A lysine beside a cluster of phenylalanines marks the site considered here, on an HNH endonuclease family protein from Liquorilactobacillus hordei. The binder is a nanobody. All structures and binding effects described below are computed, not measured.

The target sequence, possibly one domain of the protein: RKLIFFVRTAFGLILQSTTLSFSKKPNKDNLLSQYAIKKIGSFFNQQGYYPADASIEHIIPESNTPDITHSMGNLIMLEKKINDECKDLPYANKVALYENSNYAQVDKFLSQYPNFKKTDISKRTNFLAELYYNSILLPMFS

The starting nanobody: QVQLVESGGGLVQAGGSLRLSCAASGSIANAYAAGWYRQAPGKQRELVAAIYLGGVLEYADSVKGRFTLSRDNAKNTVYLQMNSLKPEDTAVYYCNVQKNADYWGQGTQVTVSS

A model of the two together, with the target as the first chain:
């Protein structure tokens, strides 16, 4: 079996796991999760373009201890200025701010999740992992 | 560049089926995404179903299990098979293809009567 196929499969399984997290505090996953979320956001912009104003938004405000709010399903690439305005607002209050975003993924997210809740994070984590592995990562090695 | 022509909409009774087609004027084989959105009067446009590069599927919760999205790359056509239709599915359905730009069809009306 080719080494490239094994690496792709192992990496994809890691990304499909709920163990990847992103926190404002340093953790071992921050660089990888930041990279993955920005690649996903850029995928929806239809190129490998990384806007200079990009940042990582926690949709449901992150907790002070590791929990599901740090999982990839709670993350989205967002303009830094808008992210700064969002602070720790409840999701209902963030929707109006997200509507100002020029990022295609943010627009699509709002059309899918008009009332995003903590209980949606696991489903979205699984979708993002599947998307990253099959739509982004595998085509890079073809 | 890419033109999208929708067909297959119409009036159908609740419990019935419709198949929407979206014919593209160019190749959709390497599109980032292809799928269907819908908009009912007074509501925001919502995602119905999308297929992404690599075959990843996404369905709105309200249609999962009833609608099936498929793509025929040889015919440059995207299909939405809609079964067990409900009055709540009444909307204008729009084809969307995301490739070098974001392309939209003109929309096709689906009306589900009780």
């Amino acid at each position: 079996r080719k080494l490239i196929f094994f690496v792709r499969t192992a990496f994809g399984l890691i990304l499909q796991s709920t163990t990847l997290s992103f926190s404002k505090k340093p953790n071992k996953d921050n660089l990888l999760s930041q990279y993955a979320i920005k690649k996903i956001g850029s995928f929806f912009n239809q190129q490998g373009y990384y806007p200079a104003d990009a940042s990582i938004e926690h949709i449901i405000p992150e907790s002070n201890t590791p929990d599901i709010t740090h999982s990839m399903g709670n993350l989205i690439m967002l303009e830094k200025k808008i992210n700064d305005e969002c602070k720790d607002l409840p999701y209902a209050n963030k929707v109006a701010l997200y509507e100002n975003s020029n990022y295609a993924q943010v627009d699509k997210f709002l059309s899918q999740y008009p009332n995003f809740k903590k209980t949606d994070i696991s489903k979205r984590t699984n979708f993002l992992a599947e998307l990253y592995y099959n739509s982004i990562l595998l085509p890079m090695f073809s | 560049q890419v033109q999208l022509v929708e067909s297959g909409g119409g009036l159908v009774q609740a419990g019935g089926s419709l198949r929407l087609s979206c014919a593209a004027s160019g190749s959709i084989a390497n599109a980032y995404a292809a799928g269907w959105y819908r908009q009912a009067p007074g509501k925001q446009r919502e995602l119905v179903a999308a297929i992404y590069l690599g075959g990843v599927l996404e369905y709105a919760d309200s249609v999962k299990g009833r609608f099936t999205l498929s793509r025929d790359n040889a015919k440059n056509t995207v299909y939405l098979q809609m079964n067990s239709l409900k009055p709540e599915d009444t909307a204008v359905y729009y084809c969307n293809v995301q490739k070098n730009a974001d392309y939209w069809g003109q929309g096709t009306q689906v009306t589900v009567s009780s």

Numbering runs sequentially along each chain and follows no antibody scheme. At the start, that lysine, Lys108, hydrogen-bonds to binder Tyr37 and Tyr52, and Tyr52 also lies against target Phe43, Phe44, Phe127 and Leu131. Every mutation is in the nanobody. Each design is made from, and compared with, the best so far, called the reference.

## Design 1: Y32V

Y32V brings a predicted gain and becomes the reference. In CDR1, valine keeps the tyrosine's contacts with target Phe43 and Gln46. Binder Tyr52 and Leu53 give up some packing, but framework Arg45 gains a salt bridge to target Asp107, and framework Tyr37 and Leu47 engage target Ser111. The smaller residue may let the framework settle closer.

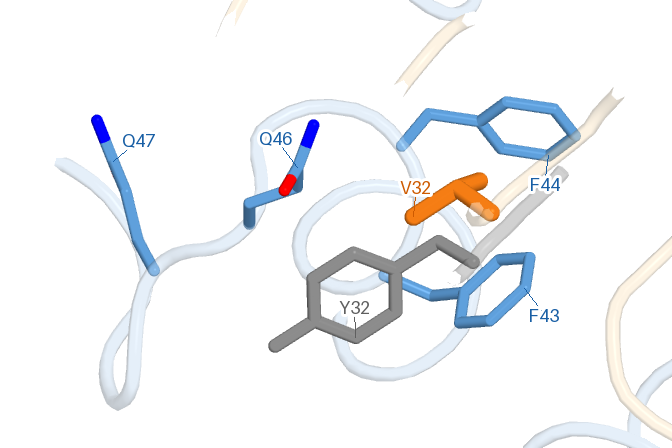
Y32V, with the old side chain in gray, the new one in orange, and target Phe43, Phe44, Gln46 and Gln47 in blue. In every panel, a dashed line is a polar contact in that particular model; some don't hold up in repeat predictions, and the text doesn't count them.

## Design 2: N30D/N100Y

With N30D/N100Y, computed binding goes up, and both mutations are carried forward. In CDR3, Asn100 only grazes target Gln46, whereas Tyr100 makes a backbone hydrogen bond to it. Binder Trp104 also comes to rest against target Lys108. Binder position 30 makes no lasting contact before or after, but the two mutations' effects cannot be separated.

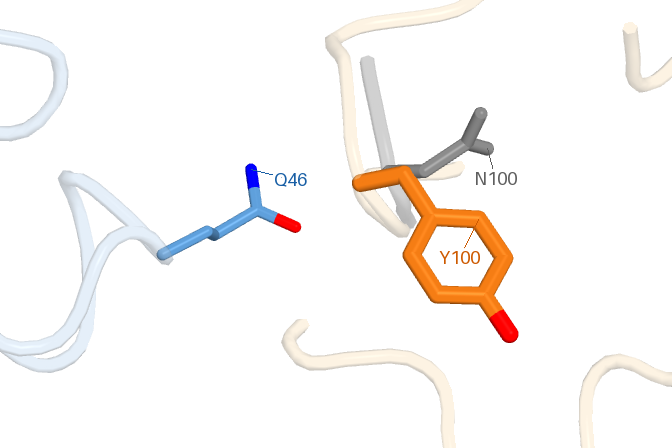
N100Y beside target Gln46.

## Design 3: L53R/K99R

L53R/K99R scores far below the reference. Locally, little changes: Arg53 in CDR2 keeps the contacts with target Phe43 and Ser135, and Arg99 remains marginal. Elsewhere, binder Tyr37 and Gln98 lose contacts with target Lys108, and binder Arg45 loses its backbone hydrogen bond to target Ser111, so the harm may be indirect.

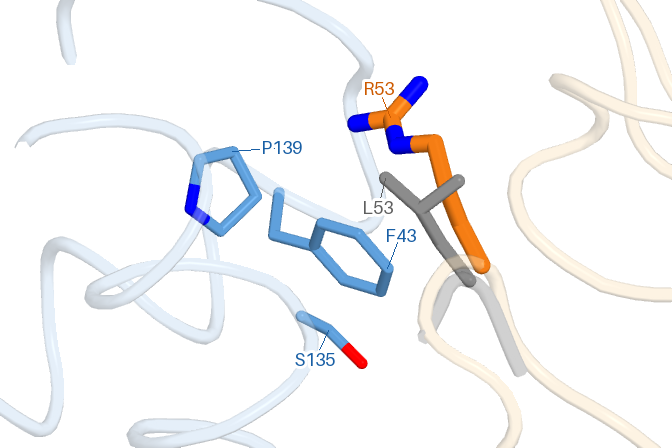
L53R with target Phe43, Ser135 and Pro139.

## Design 4: D102Q

D102Q alone causes a large predicted loss. Asp102 in CDR3 forms a salt bridge with target Lys108, despite lying near the negative target Asp107. Neutral glutamine finds no stable partner. Attraction to the lysine apparently outweighs any repulsion from its acidic neighbour.

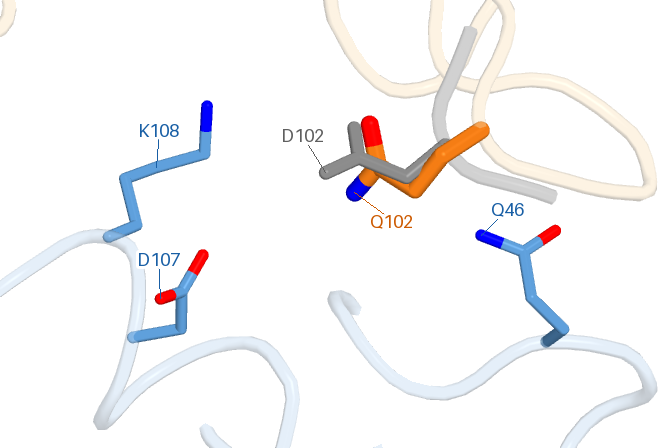
D102Q with target Gln46, Asp107 and Lys108.

## Design 5: V56T/D102Q

The modelled interface deteriorates sharply with V56T/D102Q. In the reference, Val56 of CDR2 rests against target Phe127, Glu130 and Asn134. The variant cannot be placed reliably, so its contacts are unknown. Removing the charge at binder position 102 could explain much of the loss, leaving threonine's effect open.

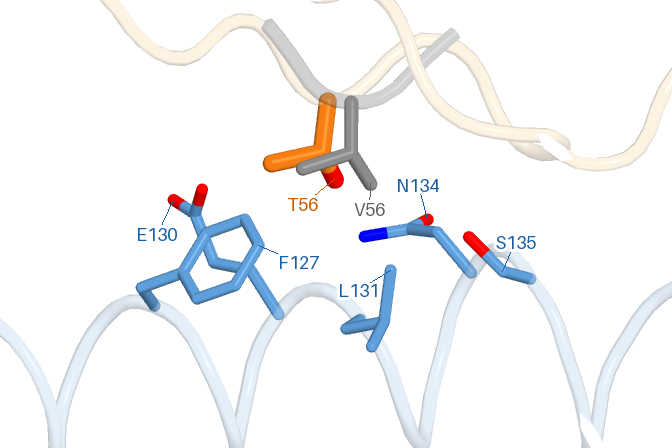
V56T laid onto the earlier pose, near target Phe127, Glu130, Leu131 and Asn134.

## Design 6: A33S/D102Q

Computed binding goes down with A33S/D102Q. Neither alanine nor serine at CDR1 position 33 holds a target contact, while Gln102 again forfeits the salt bridge to target Lys108. The contacts do not explain why the loss is milder than with D102Q alone.

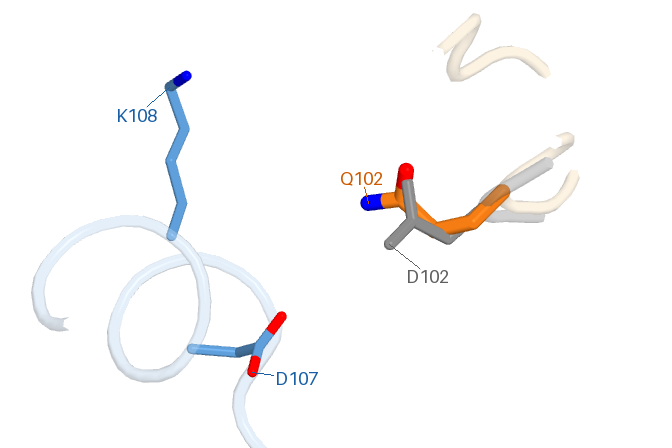
D102Q beside target Asp107 and Lys108.

## Design 7: G54H/K99Q/D102Y

G54H/K99Q/D102Y gives a large predicted loss, with no dependable binding geometry. Binder Gly54 and Lys99 only skim the target in the reference, whereas Asp102 supplies a charge that tyrosine cannot replace. That fits the earlier losses at this position, although the other mutations may contribute.

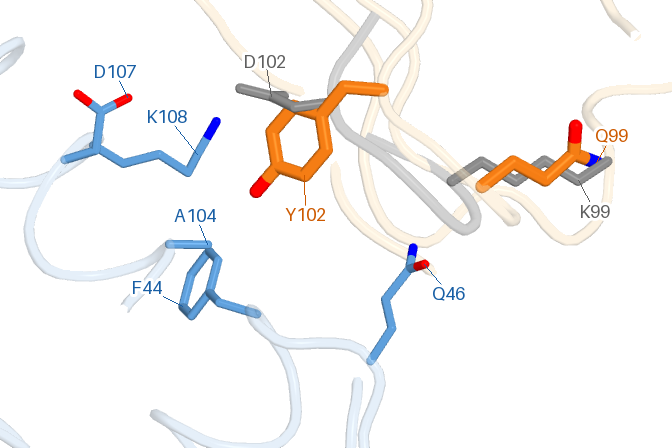
D102Y and K99Q with target Phe44, Gln46, Asp107 and Lys108.

## Design 8: E58D/A101S

E58D/A101S scores level with the reference and is not kept. In CDR2, the shorter Asp58 preserves glutamate's hydrogen bond to target Gln112 and its contact with target Phe127. Binder positions 32, 100 and 101 lose contacts with target Gln46 at no evident net cost.

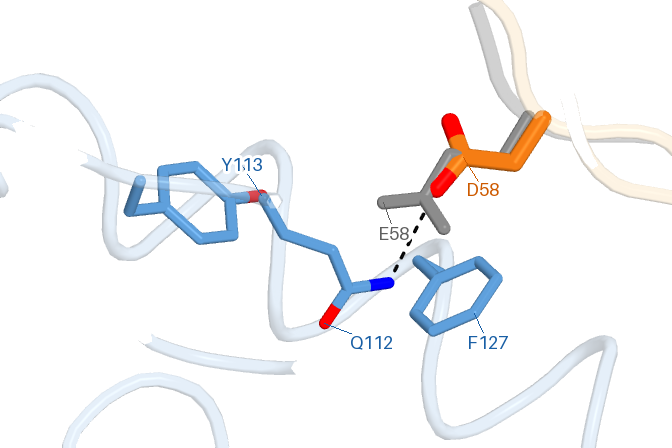
E58D with target Gln112, Tyr113 and Phe127.

## Design 9: E58W

E58W sends computed binding steeply down, and the nanobody's placement becomes uncertain. Tryptophan removes the carboxylate that can accept a hydrogen bond from target Gln112, and its double ring may not fit beside target Phe127. Since aspartate is tolerated, this position seems to suit a modestly sized acid.

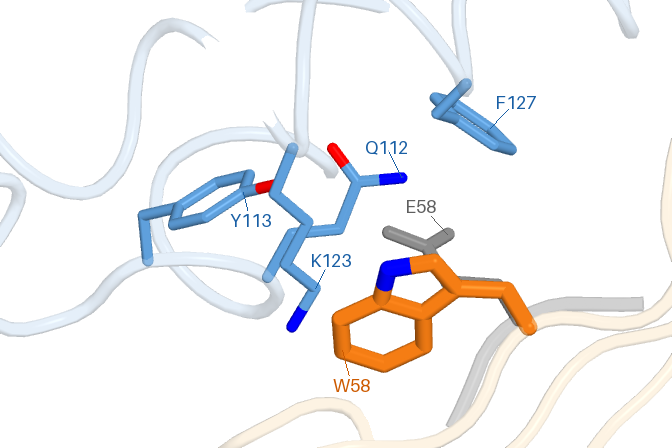
E58W laid onto the earlier pose, near target Gln112, Tyr113, Lys123 and Phe127.

## Design 10: L53H/V56M/K99D

L53H/V56M/K99D scores far below the reference. It replaces two aliphatic CDR2 residues, which lie against target Phe43 and Phe127, with a polar ring and a longer chain, and reverses a CDR3 charge. No reliable complex emerges to show which change matters.

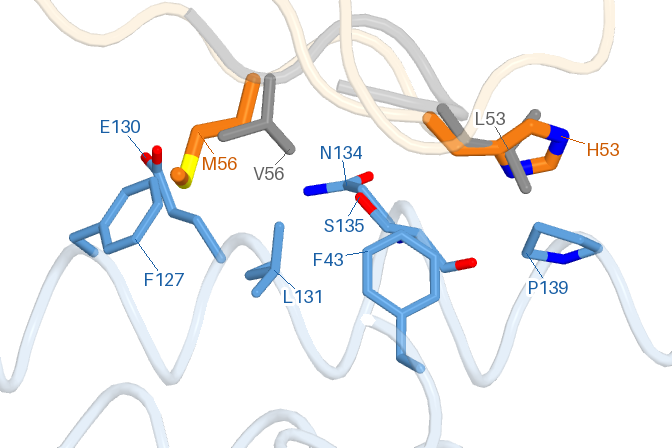
V56M and L53H laid onto the earlier pose, near target Phe43, Phe127, Asn134 and Ser135.

## Design 11: V56T/Q98L/Y100N

The modelled interface improves with V56T/Q98L/Y100N, which becomes the reference. Thr56, similar in shape to valine, stays against target Phe127 and Glu130, reaches Leu131 and adds a hydrogen bond to Asn134. In CDR3, Leu98 trades glutamine's hydrogen bonds to target Lys108 and the Phe44 backbone for nonpolar contact with target Phe44 and Ala104. The restored Asn100 loses the backbone bond to target Gln46. Either new side chain plausibly suits its surroundings better, but neither can take sole credit.

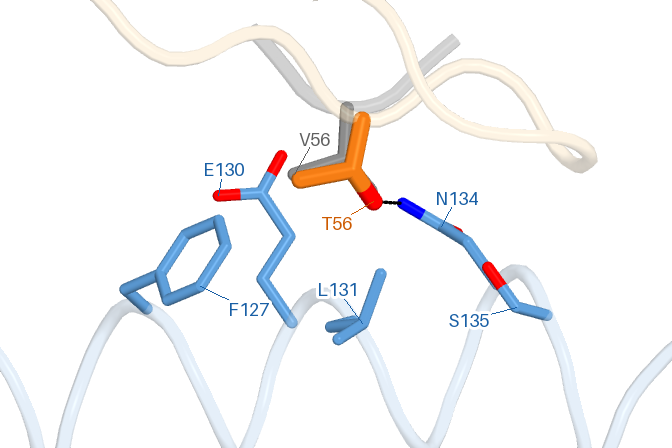
V56T with target Phe127, Glu130, Leu131 and Asn134.

## Design 12: Y52E

Y52E leads to a predicted loss. Tyr52 in CDR2 nestles among target Phe44, Phe127 and Leu131 while hydrogen-bonding to Gln112. Glutamate scarcely reaches Phe127, and the nanobody shifts. A charged side chain is probably a poor substitute for a ring on this hydrophobic patch.

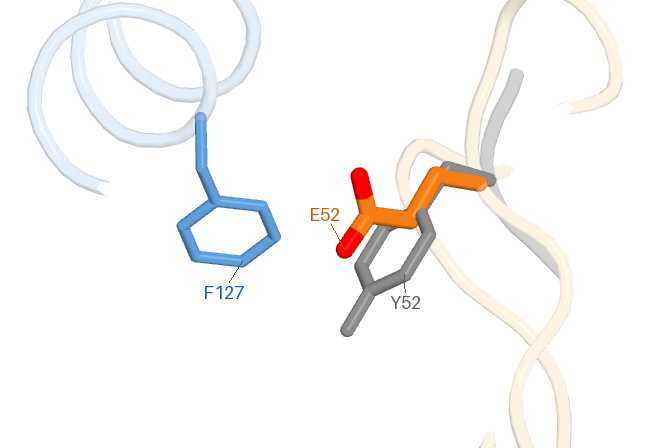
Y52E near target Phe127, with the old binder laid onto the new pose.

## Design 13: D30P/Y52Q/T56S

Computed binding falls sharply with D30P/Y52Q/T56S, and no trustworthy arrangement is found. Losing the ring of binder Tyr52 and the methyl group of Thr56 could strip packing from target Phe127 and Leu131. Proline might also distort CDR1, even though Asp30 holds no target contact.

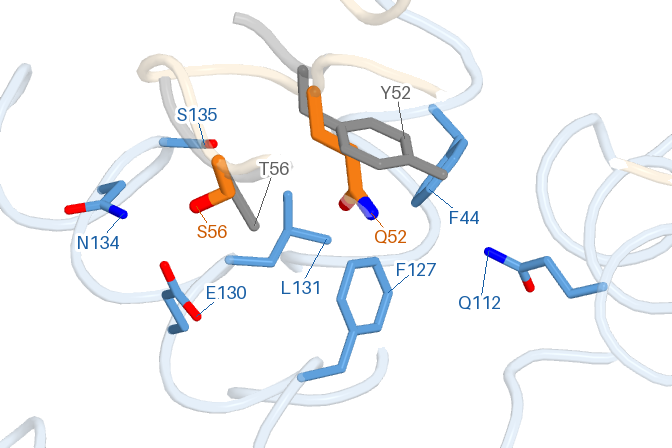
Y52Q and T56S laid onto the earlier pose, near target Phe44, Gln112, Phe127 and Leu131.

## Design 14: G55N/T56V/A101G

G55N/T56V/A101G leaves computed binding essentially unchanged, and the reference stands. Binder positions 55 and 101 remain peripheral. Val56 touches target Glu130 and Asn134 but lacks threonine's hydrogen bond. Unless the accompanying mutations compensate, that bond appears dispensable.

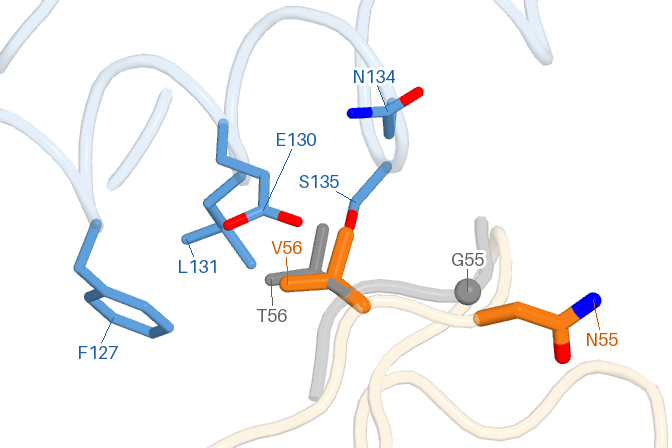
T56V and G55N with target Phe127, Glu130, Leu131 and Asn134.

## Design 15: V32A/L98F

Under V32A/L98F, the modelled interface deteriorates severely. Ala32 keeps target Phe43 but loses Gln46. Phe98 stays on target Phe44, but meets Gln46 and Lys108 instead of Ala104, and binder Asn96 loses its hydrogen bond to that lysine. The ring may crowd the lysine, alanine may be too small, or both.

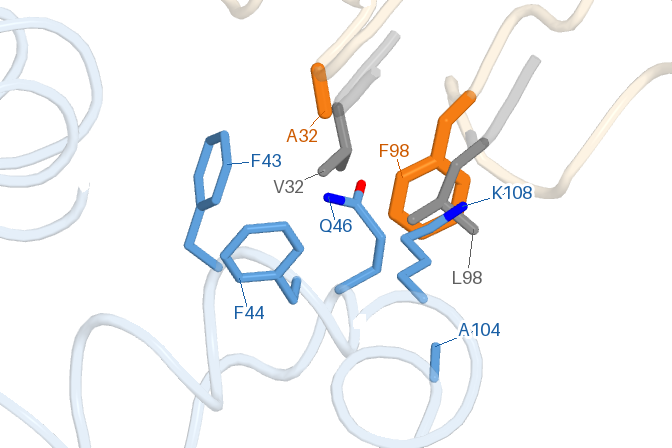
L98F and V32A with target Phe43, Phe44, Gln46, Ala104 and Lys108.

## Design 16: Y52R

Y52R scores far below the reference. In a different pose, arginine keeps contact with target Phe127 and forms a salt bridge to Glu130, but gives up tyrosine's contacts with target Phe44, Leu131 and Gln112. Both charges have now fared poorly here, suggesting that aromatic packing matters more than an available ion pair.

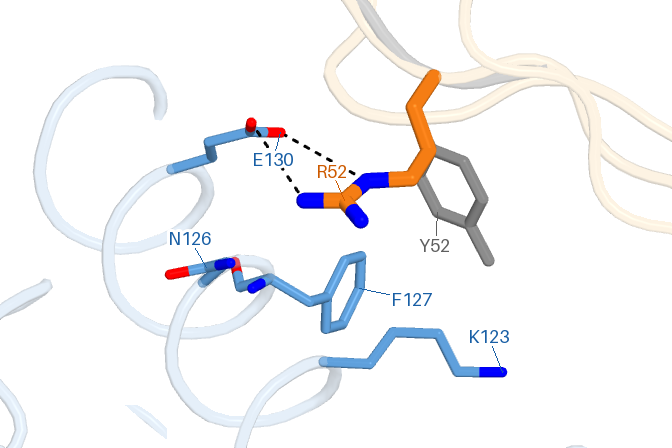
Y52R near target Lys123, Asn126, Phe127 and Glu130, with the old binder laid onto the new pose.

## Design 17: K99H

K99H yields neither a clear predicted gain nor a loss, and is not carried forward. Lysine only brushes target Gln46, whereas His99 makes a backbone hydrogen bond to it. As in design 8, contacts with this loop residue seem to count for little.

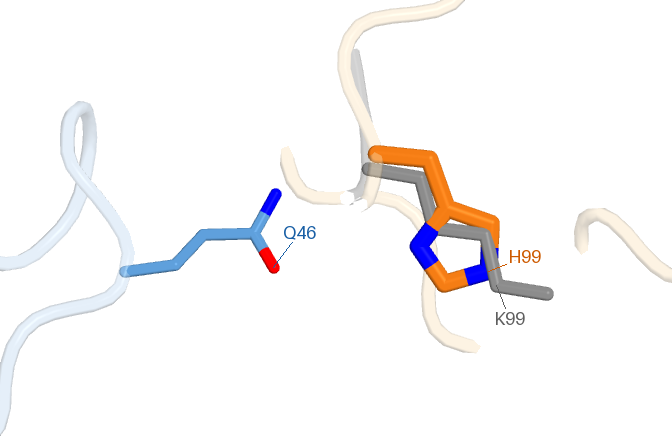
K99H beside target Gln46.

## Design 18: G54R/L98G

A large predicted loss follows G54R/L98G, with no well-defined complex. Glycine removes the side chain that covers target Phe44 and Ala104, while arginine adds bulk and charge where binder Gly54 lightly meets target Asn134 and Ser135. Either could be responsible.

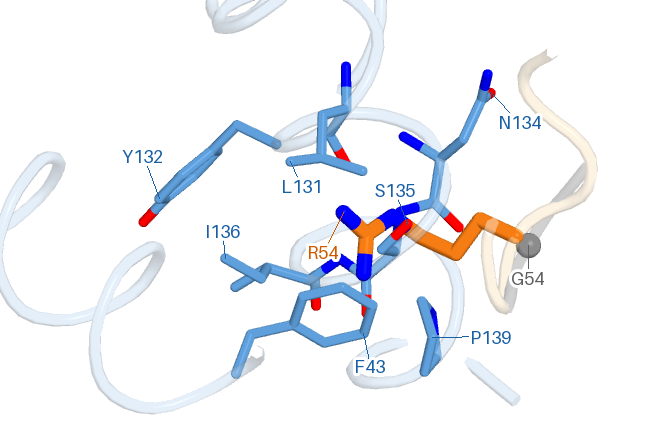
G54R laid onto the earlier pose, near target Phe43, Leu131, Asn134 and Ser135.

## What the predictions favor

Design 11 is the best overall and scores far above the starting nanobody, from which it differs by N30D/Y32V/V56T/Q98L. Its interface is predicted with confidence.

Its sequence: QVQLVESGGGLVQAGGSLRLSCAASGSIADAVAAGWYRQAPGKQRELVAAIYLGGTLEYADSVKGRFTLSRDNAKNTVYLQMNSLKPEDTAVYYCNVLKNADYWGQGTQVTVSS

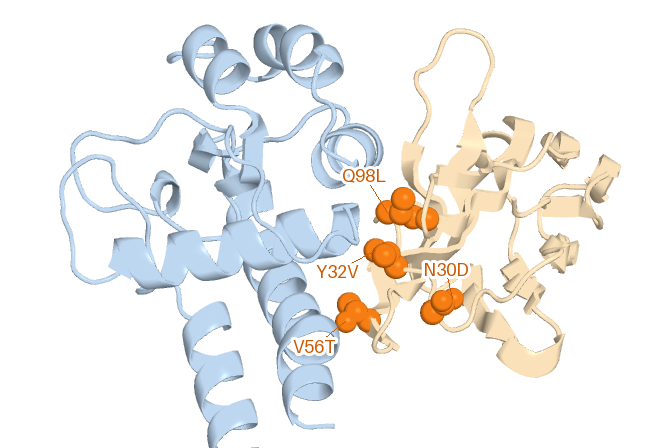
The final complex, with the target in pale blue, the binder in pale orange and side chains that differ from the start as orange spheres.

The predictions favor a binder that covers the target's phenylalanines with well-fitted side chains: an aromatic Tyr52, a compact valine at 32, leucines at 53 and 98, and threonine or valine at 56. Around these, they favor a negative Asp102 facing target Lys108, and glutamate or aspartate at binder position 58 facing target Gln112. The framework takes part too, with Arg45 and Asp61 pairing with target Asp107 and Lys123, and Tyr37 and Leu47 meeting target Ser111, although no mutation tests these positions.

The clearest things to avoid, each shown by a single mutation, are a charge at binder position 52, tryptophan at 58 and loss of the acid at 102. Combined mutations argue more tentatively against bulk at 54, polar replacements at 53, and either a ring or glycine at 98. Extra hydrogen bonds to target Gln46 appear to offer little predicted benefit on their own.